# Reading a Nanobody Interface, Side Chain by Side Chain

How do you grip a surface where acids, bases and histidines sit side by side? Every charge that leaves water needs a partner, and every ring needs room. That is the problem posed by our target, a putative phage metallopeptidase domain-containing protein from a Candidatus Woesearchaeota archaeon.

Here is the target: MVEYTEAPELKERAIKIAGKLNLAHIDFDRVHFYRYTCDTRTCAKITGFFKTLQLAYPHINPFYVITFNDKNFSRVSEQEQNQTILHELLHIPKTFSGEFSKIAHSKIYKKSREFI

And here is the starting nanobody: QVQLVESGGGLVQAGGSLRLSCAASGRDIDDYEMGWFRQAPGKEREIVGAIDYLGLRTYYADSVRGRVTISRDYAQNTVYLQMNSLKPEDTAVYYCAAAEGRFYRLGTNPDEYDYWGQGTQVTVSS

This is the structural model for those sequences.
């Protein structure tokens, strides 16, 4: 059974990265950060409160959850960790709709190597 | 969700070269780790090579190392597999695959990839 725990330190890192890259649209009170351990190769994943879920729970405003596989995330360099966090944040659209952004972000990934 | 379409397969003589293309639509390939796999009749699908989402890290199976190159063309939203010095044992259906997420290593197993193309046949005659 996979167990999830809150990751406030990763939230603090994400806020710092967003500030450096001017991702001003992200409301971190509505982005939740957890850690787990699993034998997959995944380092991190973002899940949105997608439109289909909103149909069932129309009183809940959209939000996002980012989970980190602590075992794998710790295996990569700090720079790769920061790029991983950035990649998950870039899925969050300016509309904050609960869906994923469809905008290509390859230039932001490449520029982030200069600042993070 | 990304859709993948392979092309460029065909019949080629041993020692020849072939470039396979994997055209992506629906999403940008810079969000994905991309892999090339192949499956010969009666055999399991096997890795040929993989490339990370930025094009910085690559992996090639020992059976093809030195003879193949994976590259990305972000403007065309396409991934290529250049194959040189082709041998009859390279005869297979070649598949393009994509995995969404960030990973500590490149994936070498088909189960690690989420989206697949239809495949393109490569036949190498002696």
């Amino acid at each position: 059974m996979v167990e999830y725990t809150e990751a406030p330190e990763l939230k603090e890192r994400a806020i710092k990265i967003a500030g450096k890259l001017n991702l001003a649209h992200i409301d971190f009170d509505r982005v939740h950060f957890y850690r787990y351990t699993c034998d997959t190769r995944t380092c991190a994943k973002i899940t949105g409160f997608f439109k289909t879920l909103q149909l069932a729970y129309p009183h809940i405003n959209p939000f996002y959850v980012i989970t980190f596989n602590d075992k794998n995330f710790s295996r990569v360099s700090e720079q790769e960790q920061n790029q991983t966090i950035l990649h998950e944040l870039l899925h969050i659209p300016k509309t904050f709709s609960g869906e994923f952004s469809k905008i290509a972000h390859s230039k932001i990934y490449k520029k982030s190597r200069e600042f993070i | 969700q990304v859709q993948l379409v392979e092309s460029g397969g065909g019949l080629v003589q041993a020692g020849g070269s072939l470039r396979l293309s994997c055209a992506a639509s629906g999403r940008d390939i810079d969000d994905y780790e991309m892999g090339w796999f192949r499956q010969a009749p009666g055999k399991e699908r096997e890795i040929v090579g993989a490339i990370d989402y930025l094009g910085l890290r690559t992996y090639y199976a020992d059976s093809v190392r030195g003879r193949v190159t994976i590259s990305r063309d972000y403007a065309q939203n396409t991934v290529y597999l250049q194959m040189n010095s082709l041998k009859p044992e390279d005869t297979a259906v070649y598949y393009c695959a994509a995995a969404e997420g960030r990973f500590y290593r490149l994936g070498t197993n088909p189960d690690e990839y989420d989206y697949w193309g239809q495949g393109t046949q490569v036949t190498v005659s002696s």

All the structures and binding outcomes we discuss are computed, and none is measured. Residues are numbered sequentially along each chain, without an antibody numbering scheme.

At the outset, the binder's CDR3 lies along the target loop carrying Arg41, while CDR2 meets helical target residues Glu80 and Tyr109. Each candidate makes substitutions in the incumbent, the best design so far, and is compared with it.

## 1. Asp30Ser/Phe103Tyr/Glu112Gln

As a variant of the incumbent, Asp30Ser/Phe103Tyr/Glu112Gln is predicted to be a much weaker binder, with no reliable pose. In CDR1, Asp30 only grazes the target. In CDR3, Phe103 rests against target Arg41 and Thr42, and Glu112 forms a salt bridge with that arginine. Neutral glutamine cannot keep the bridge, which makes it a suspect, though all three substitutions arrive together.

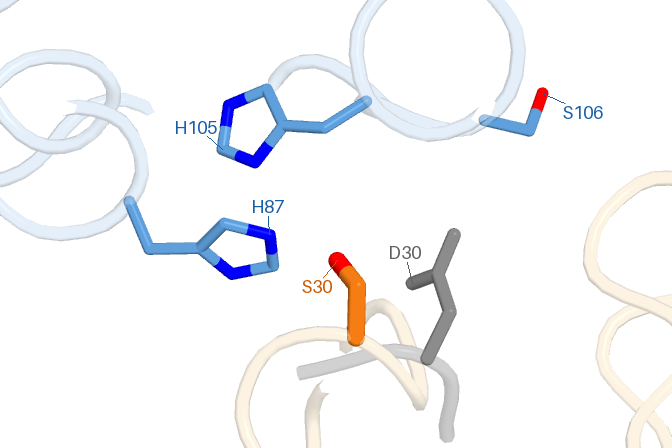
Asp30Ser near target His87, His105 and Ser106, with the old side chain gray, the new one orange and target residues blue. Each close-up shows one of several predicted models, with close polar atoms joined by dashes; the text counts only contacts that most of the models share.

## 2. Glu112Leu

Glu112Leu is predicted to be strongly unfavorable for binding, and the model cannot place the nanobody with confidence. The glutamate offers target Arg41 packing, a backbone hydrogen bond and an opposite charge. Leucine offers bulk without charge, so the ion pair is probably what is missed.

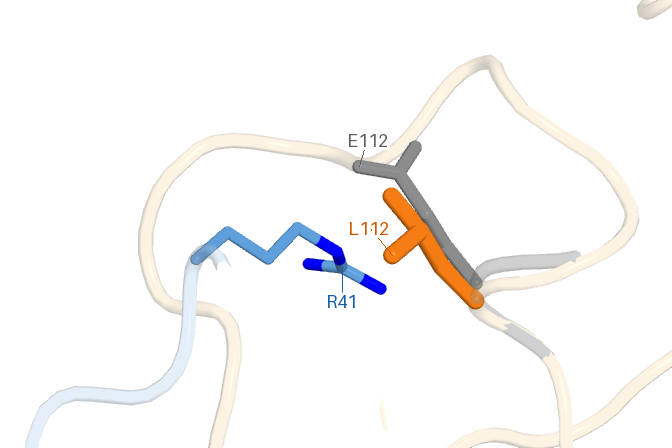
Glu112Leu beside target Arg41, with the variant overlaid on the earlier pose.

## 3. Tyr104Ser

The Tyr104Ser variant is predicted to show weaker binding than the incumbent, and its pose is uncertain. This CDR3 tyrosine pairs backbone to backbone with target Arg41, lies against Arg41, Asn72 and Arg75, and hydrogen-bonds to the last. Serine keeps a hydroxyl but apparently lacks the reach and surface to replace the ring.

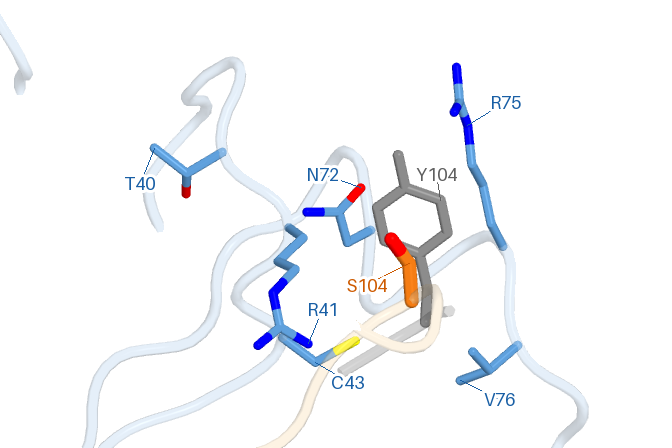
Tyr104Ser among target Arg41, Asn72, Arg75 and Val76.

## 4. Asp52Asn/Leu54Ile

If you make Asp52Asn/Leu54Ile in CDR2, predicted binding goes up. Asp52 has no steady contact, whereas asparagine brushes target Glu80, so removing a negative charge may ease repulsion. Isoleucine keeps leucine's contact with target Tyr109 and adds Gln83, while binder Leu56 now reaches target Arg113. We cannot divide the credit, and both substitutions carry forward.

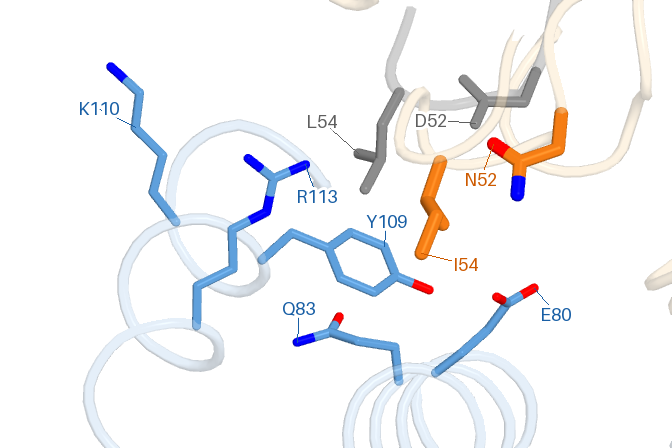
Asp52Asn/Leu54Ile near target Glu80, Gln83, Tyr109 and Arg113.

## 5. Ile29Phe

As long as Ile29Phe is included, the binder is expected to outbind the incumbent. Neither side chain makes steady contact with the target, so the effect is presumably indirect, perhaps through the shape of CDR1. Neighboring Asp30 gains a hydrogen bond to the backbone of target His105. Binder Leu56 leaves target Arg113 and takes over Tyr109 from Ile54. This candidate becomes the incumbent.

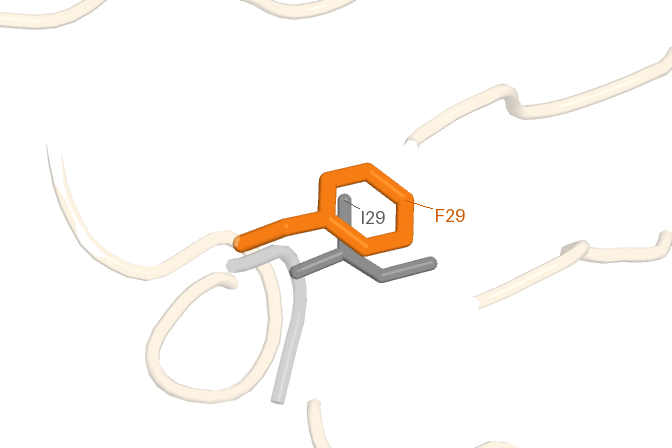
Ile29Phe, with no target residue close enough to draw.

## 6. Glu112Thr

Per the model, Glu112Thr probably impairs recognition severely, leaving no dependable pose. Threonine is polar, but it is short and uncharged. Taken with leucine, it suggests that target Arg41 needs the carboxylate itself.

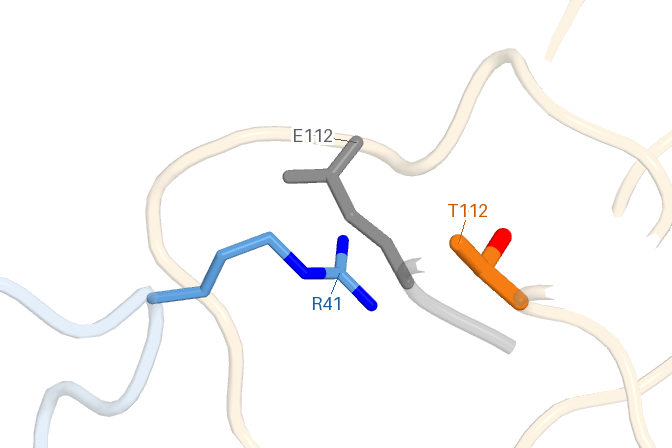
Glu112Thr beside target Arg41.

## 7. Tyr53Gly

As a variant of the incumbent, Tyr53Gly is a weaker binder in the prediction. The CDR2 ring leans on target His87, and glycine leaves that contact empty. Binder Ile54 regains target Tyr109, but Leu56 loses it. Also gone are binder Asp30's hydrogen bond and binder Arg102's salt bridge to target Glu88. In this setting, the ring seems to steady the surrounding interface.

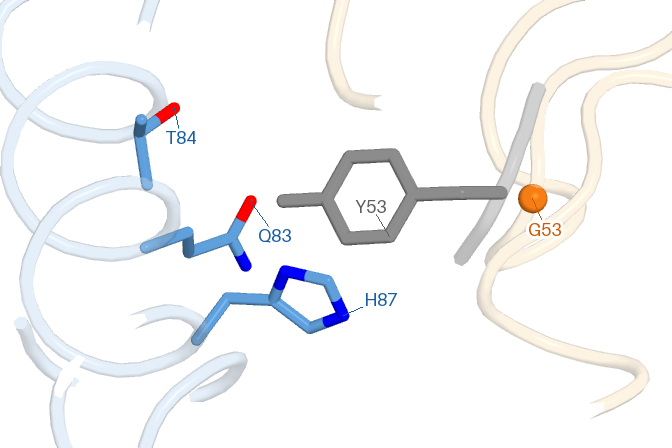
Tyr53Gly opposite target Gln83, Thr84 and His87.

## 8. Asp30Ala/Arg102Gly

Asp30Ala/Arg102Gly is computed to be highly unfavorable for binding, with no trustworthy pose. Alanine cannot make Asp30's hydrogen bond to target His105. In CDR3, Arg102 pairs with the backbone of target Cys43, lies across Thr84 and His87, and bridges to Glu88. Glycine removes that long side chain and may loosen the loop. Either loss could be responsible.

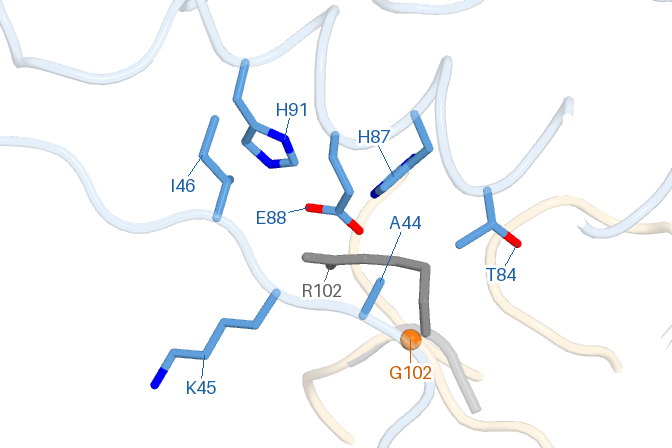
Arg102Gly near target Thr84, His87, Glu88 and His91.

## 9. Leu56Ala/Ala99Val/Phe103Val

The Leu56Ala/Ala99Val/Phe103Val variant is expected to bind far more weakly than the incumbent, and its placement is unresolved. Two hydrophobic side chains shrink: Leu56, against target Tyr109, and Phe103, against target Arg41 and Thr42. Meanwhile, position 99 grows at the fringe of that arginine. Lost packing and crowding are both plausible.

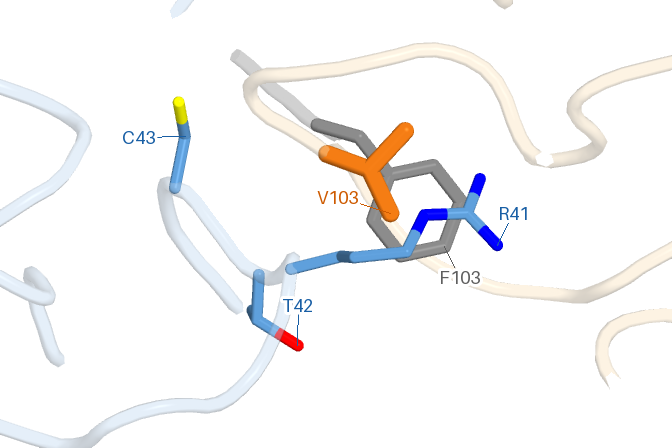
Phe103Val beside target Arg41, Thr42 and Cys43.

## 10. Tyr53Glu

If you make Tyr53Glu, predicted binding goes down sharply. Like glycine, glutamate gives up the contact with target His87. Binder Asp31, Leu56 and Arg102 lose their links to target His91, Tyr109 and Glu88, respectively, although binder Glu112 recovers its backbone hydrogen bond to target Arg41. An unpartnered charge may explain why this fares worse than glycine.

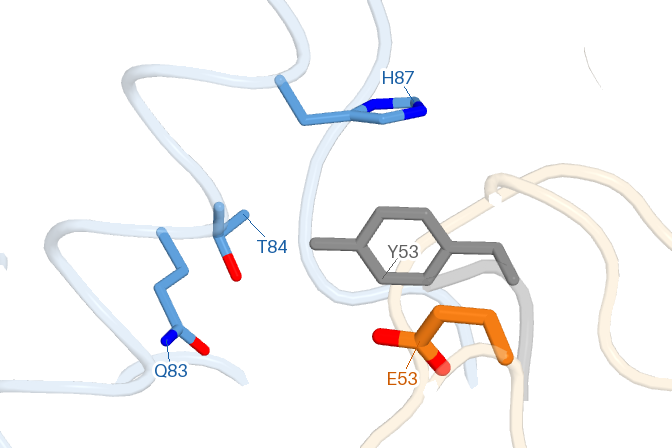
Tyr53Glu facing target Gln83, Thr84 and His87.

## 11. Asp31Phe

With Asp31Phe included, the binder is expected to underperform the incumbent badly. This CDR1 aspartate hydrogen-bonds to target His87 and His91. Phenylalanine touches both, plus His105 and Tyr109, and other contacts shuffle around it. Notice that touching more does not help: the histidines appear to prefer a polar partner.

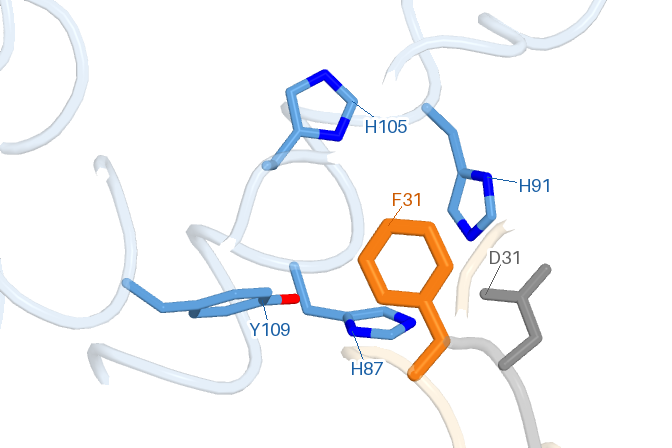
Asp31Phe among target His87, His91, His105 and Tyr109.

## 12. Asp31Tyr/Leu56Phe/Gly107Ala

Per the model, Asp31Tyr/Leu56Phe/Gly107Ala probably does heavy damage to recognition, and no convincing pose emerges. Again a ring replaces the aspartate facing the target histidines, this time with a hydroxyl. Position 56 also grows against target Tyr109, and CDR3 gains a methyl near target Arg41. The result echoes phenylalanine at 31 without isolating that position.

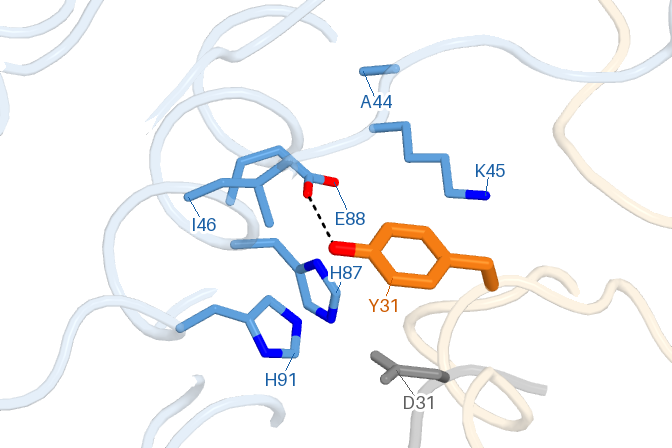
Asp31Tyr near target His87, Glu88 and His91.

## 13. Asp28Leu/Tyr53Arg

As a variant of the incumbent, Asp28Leu/Tyr53Arg is modelled as a far weaker binder, of uncertain orientation. Asp28, in CDR1, only skims target Ser101 and Lys102, whereas Tyr53 rests on target His87. Arginine may be a poor stand-in for that ring, but the leucine could also contribute.

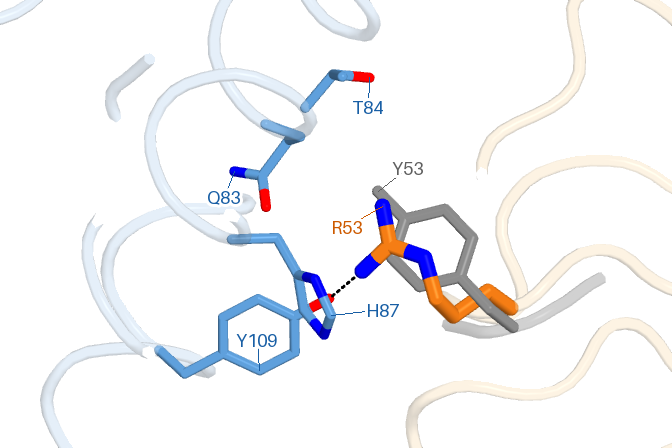
Tyr53Arg near target Gln83, Thr84, His87 and Tyr109.

## 14. Arg102Asp/Tyr113Pro

Arg102Asp/Tyr113Pro is predicted to be very unfavorable for binding, without a settled pose. Aspartate reverses the charge that pairs with target Glu88 and shortens the side chain covering Thr84 and His87. Proline, replacing a tyrosine that scarcely reaches target Arg41, could distort CDR3 right beside binder Glu112. Both explanations remain open.

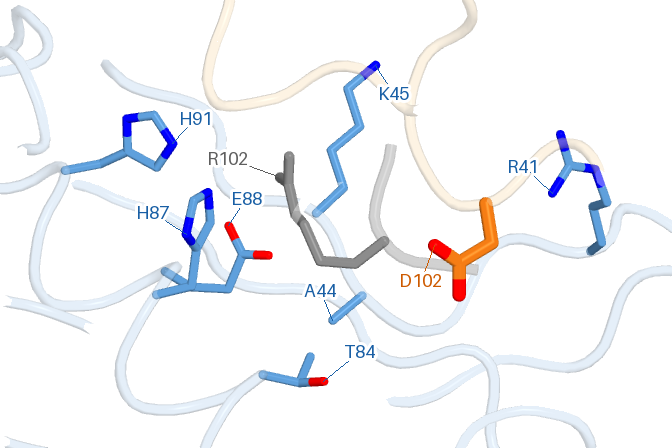
Arg102Asp near target Thr84, His87 and Glu88, with the variant overlaid on the earlier pose.

## 15. Asp28Ser/Tyr53Gly/Ile54Pro

The Asp28Ser/Tyr53Gly/Ile54Pro variant is predicted to show much stronger binding than the incumbent. The pose shifts. Ser28 settles against target Ala104, and Pro54 against target Gln83, giving up Ile54's backbone hydrogen bond to target His105. Binder Asp30 trades its own bond to His105 for packing on target Tyr109 and a salt bridge with Arg113. Binder Asp31 rests on target His87 and releases His91, while binder Leu56 leaves Tyr109.

Remember that Tyr53Gly alone is predicted to be unfavorable. Flexible glycine beside rigid proline may permit a different CDR2 turn, though the serine could matter too. All three carry forward.

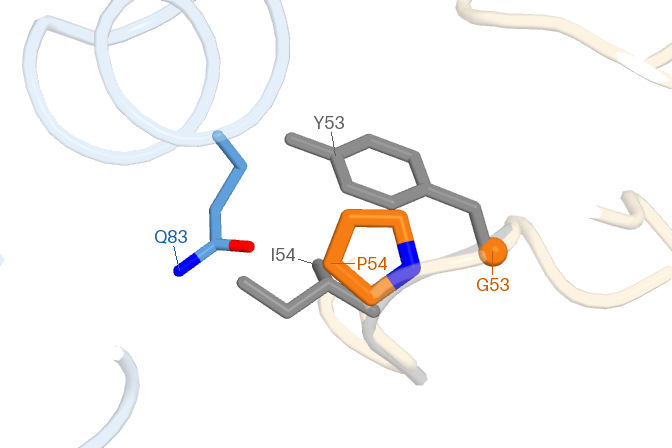
Tyr53Gly/Ile54Pro beside target Gln83, with the old binder overlaid on the new pose.

## 16. Leu106Lys

If you make Leu106Lys, predicted binding drops steeply and the pose becomes unreliable. This CDR3 leucine makes only glancing contact with target Arg41, so lost interface packing explains little. Lysine may be repelled by that arginine, or the leucine may support the loop's fold.

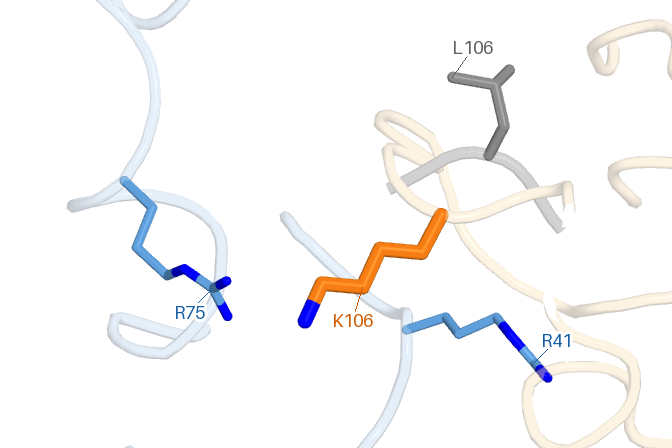
Leu106Lys near target Arg41 and Arg75.

## What the target wants

The best design overall is candidate 15, which carries Asp28Ser/Ile29Phe/Asp52Asn/Tyr53Gly/Leu54Pro relative to the start. It has a confidently modelled interface and far better predicted binding.

Its sequence is: QVQLVESGGGLVQAGGSLRLSCAASGRSFDDYEMGWFRQAPGKEREIVGAINGPGLRTYYADSVRGRVTISRDYAQNTVYLQMNSLKPEDTAVYYCAAAEGRFYRLGTNPDEYDYWGQGTQVTVSS

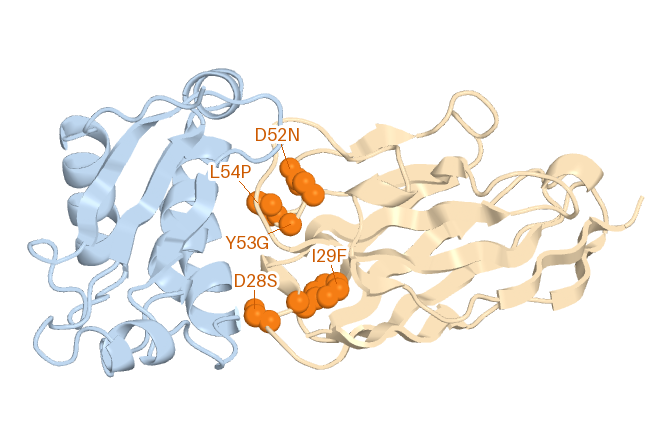
The final complex, with the target pale blue, the binder pale orange and side chains that differ from the start as orange spheres.

The predictions favor surrounding target Arg41 with acids at binder positions 33 and 112 and aromatic rings at 103 and 104. Binder Arg102 and Tyr104 fasten backbone to backbone along that target loop, with the arginine's long side chain covering target Thr84 and His87.

Target His87 and His91 appear to want polar company, supplied here by hydrogen bonds from binder Glu100, with Asp31 alongside. Binder Asn52 and Arg57 complement target Glu80, and binder Asp30 complements target Arg113. Binder Phe29 seems to help indirectly, while Pro54 and Leu56 pack along the target helix bearing Gln79 and Gln83.

The predictions argue against removing the charge at binder position 112, shrinking 104, or placing a ring at 31, glutamate at 53 or lysine at 106. They favor glycine at 53 only in the company of Ser28 and Pro54, so judge each substitution together with its neighbors.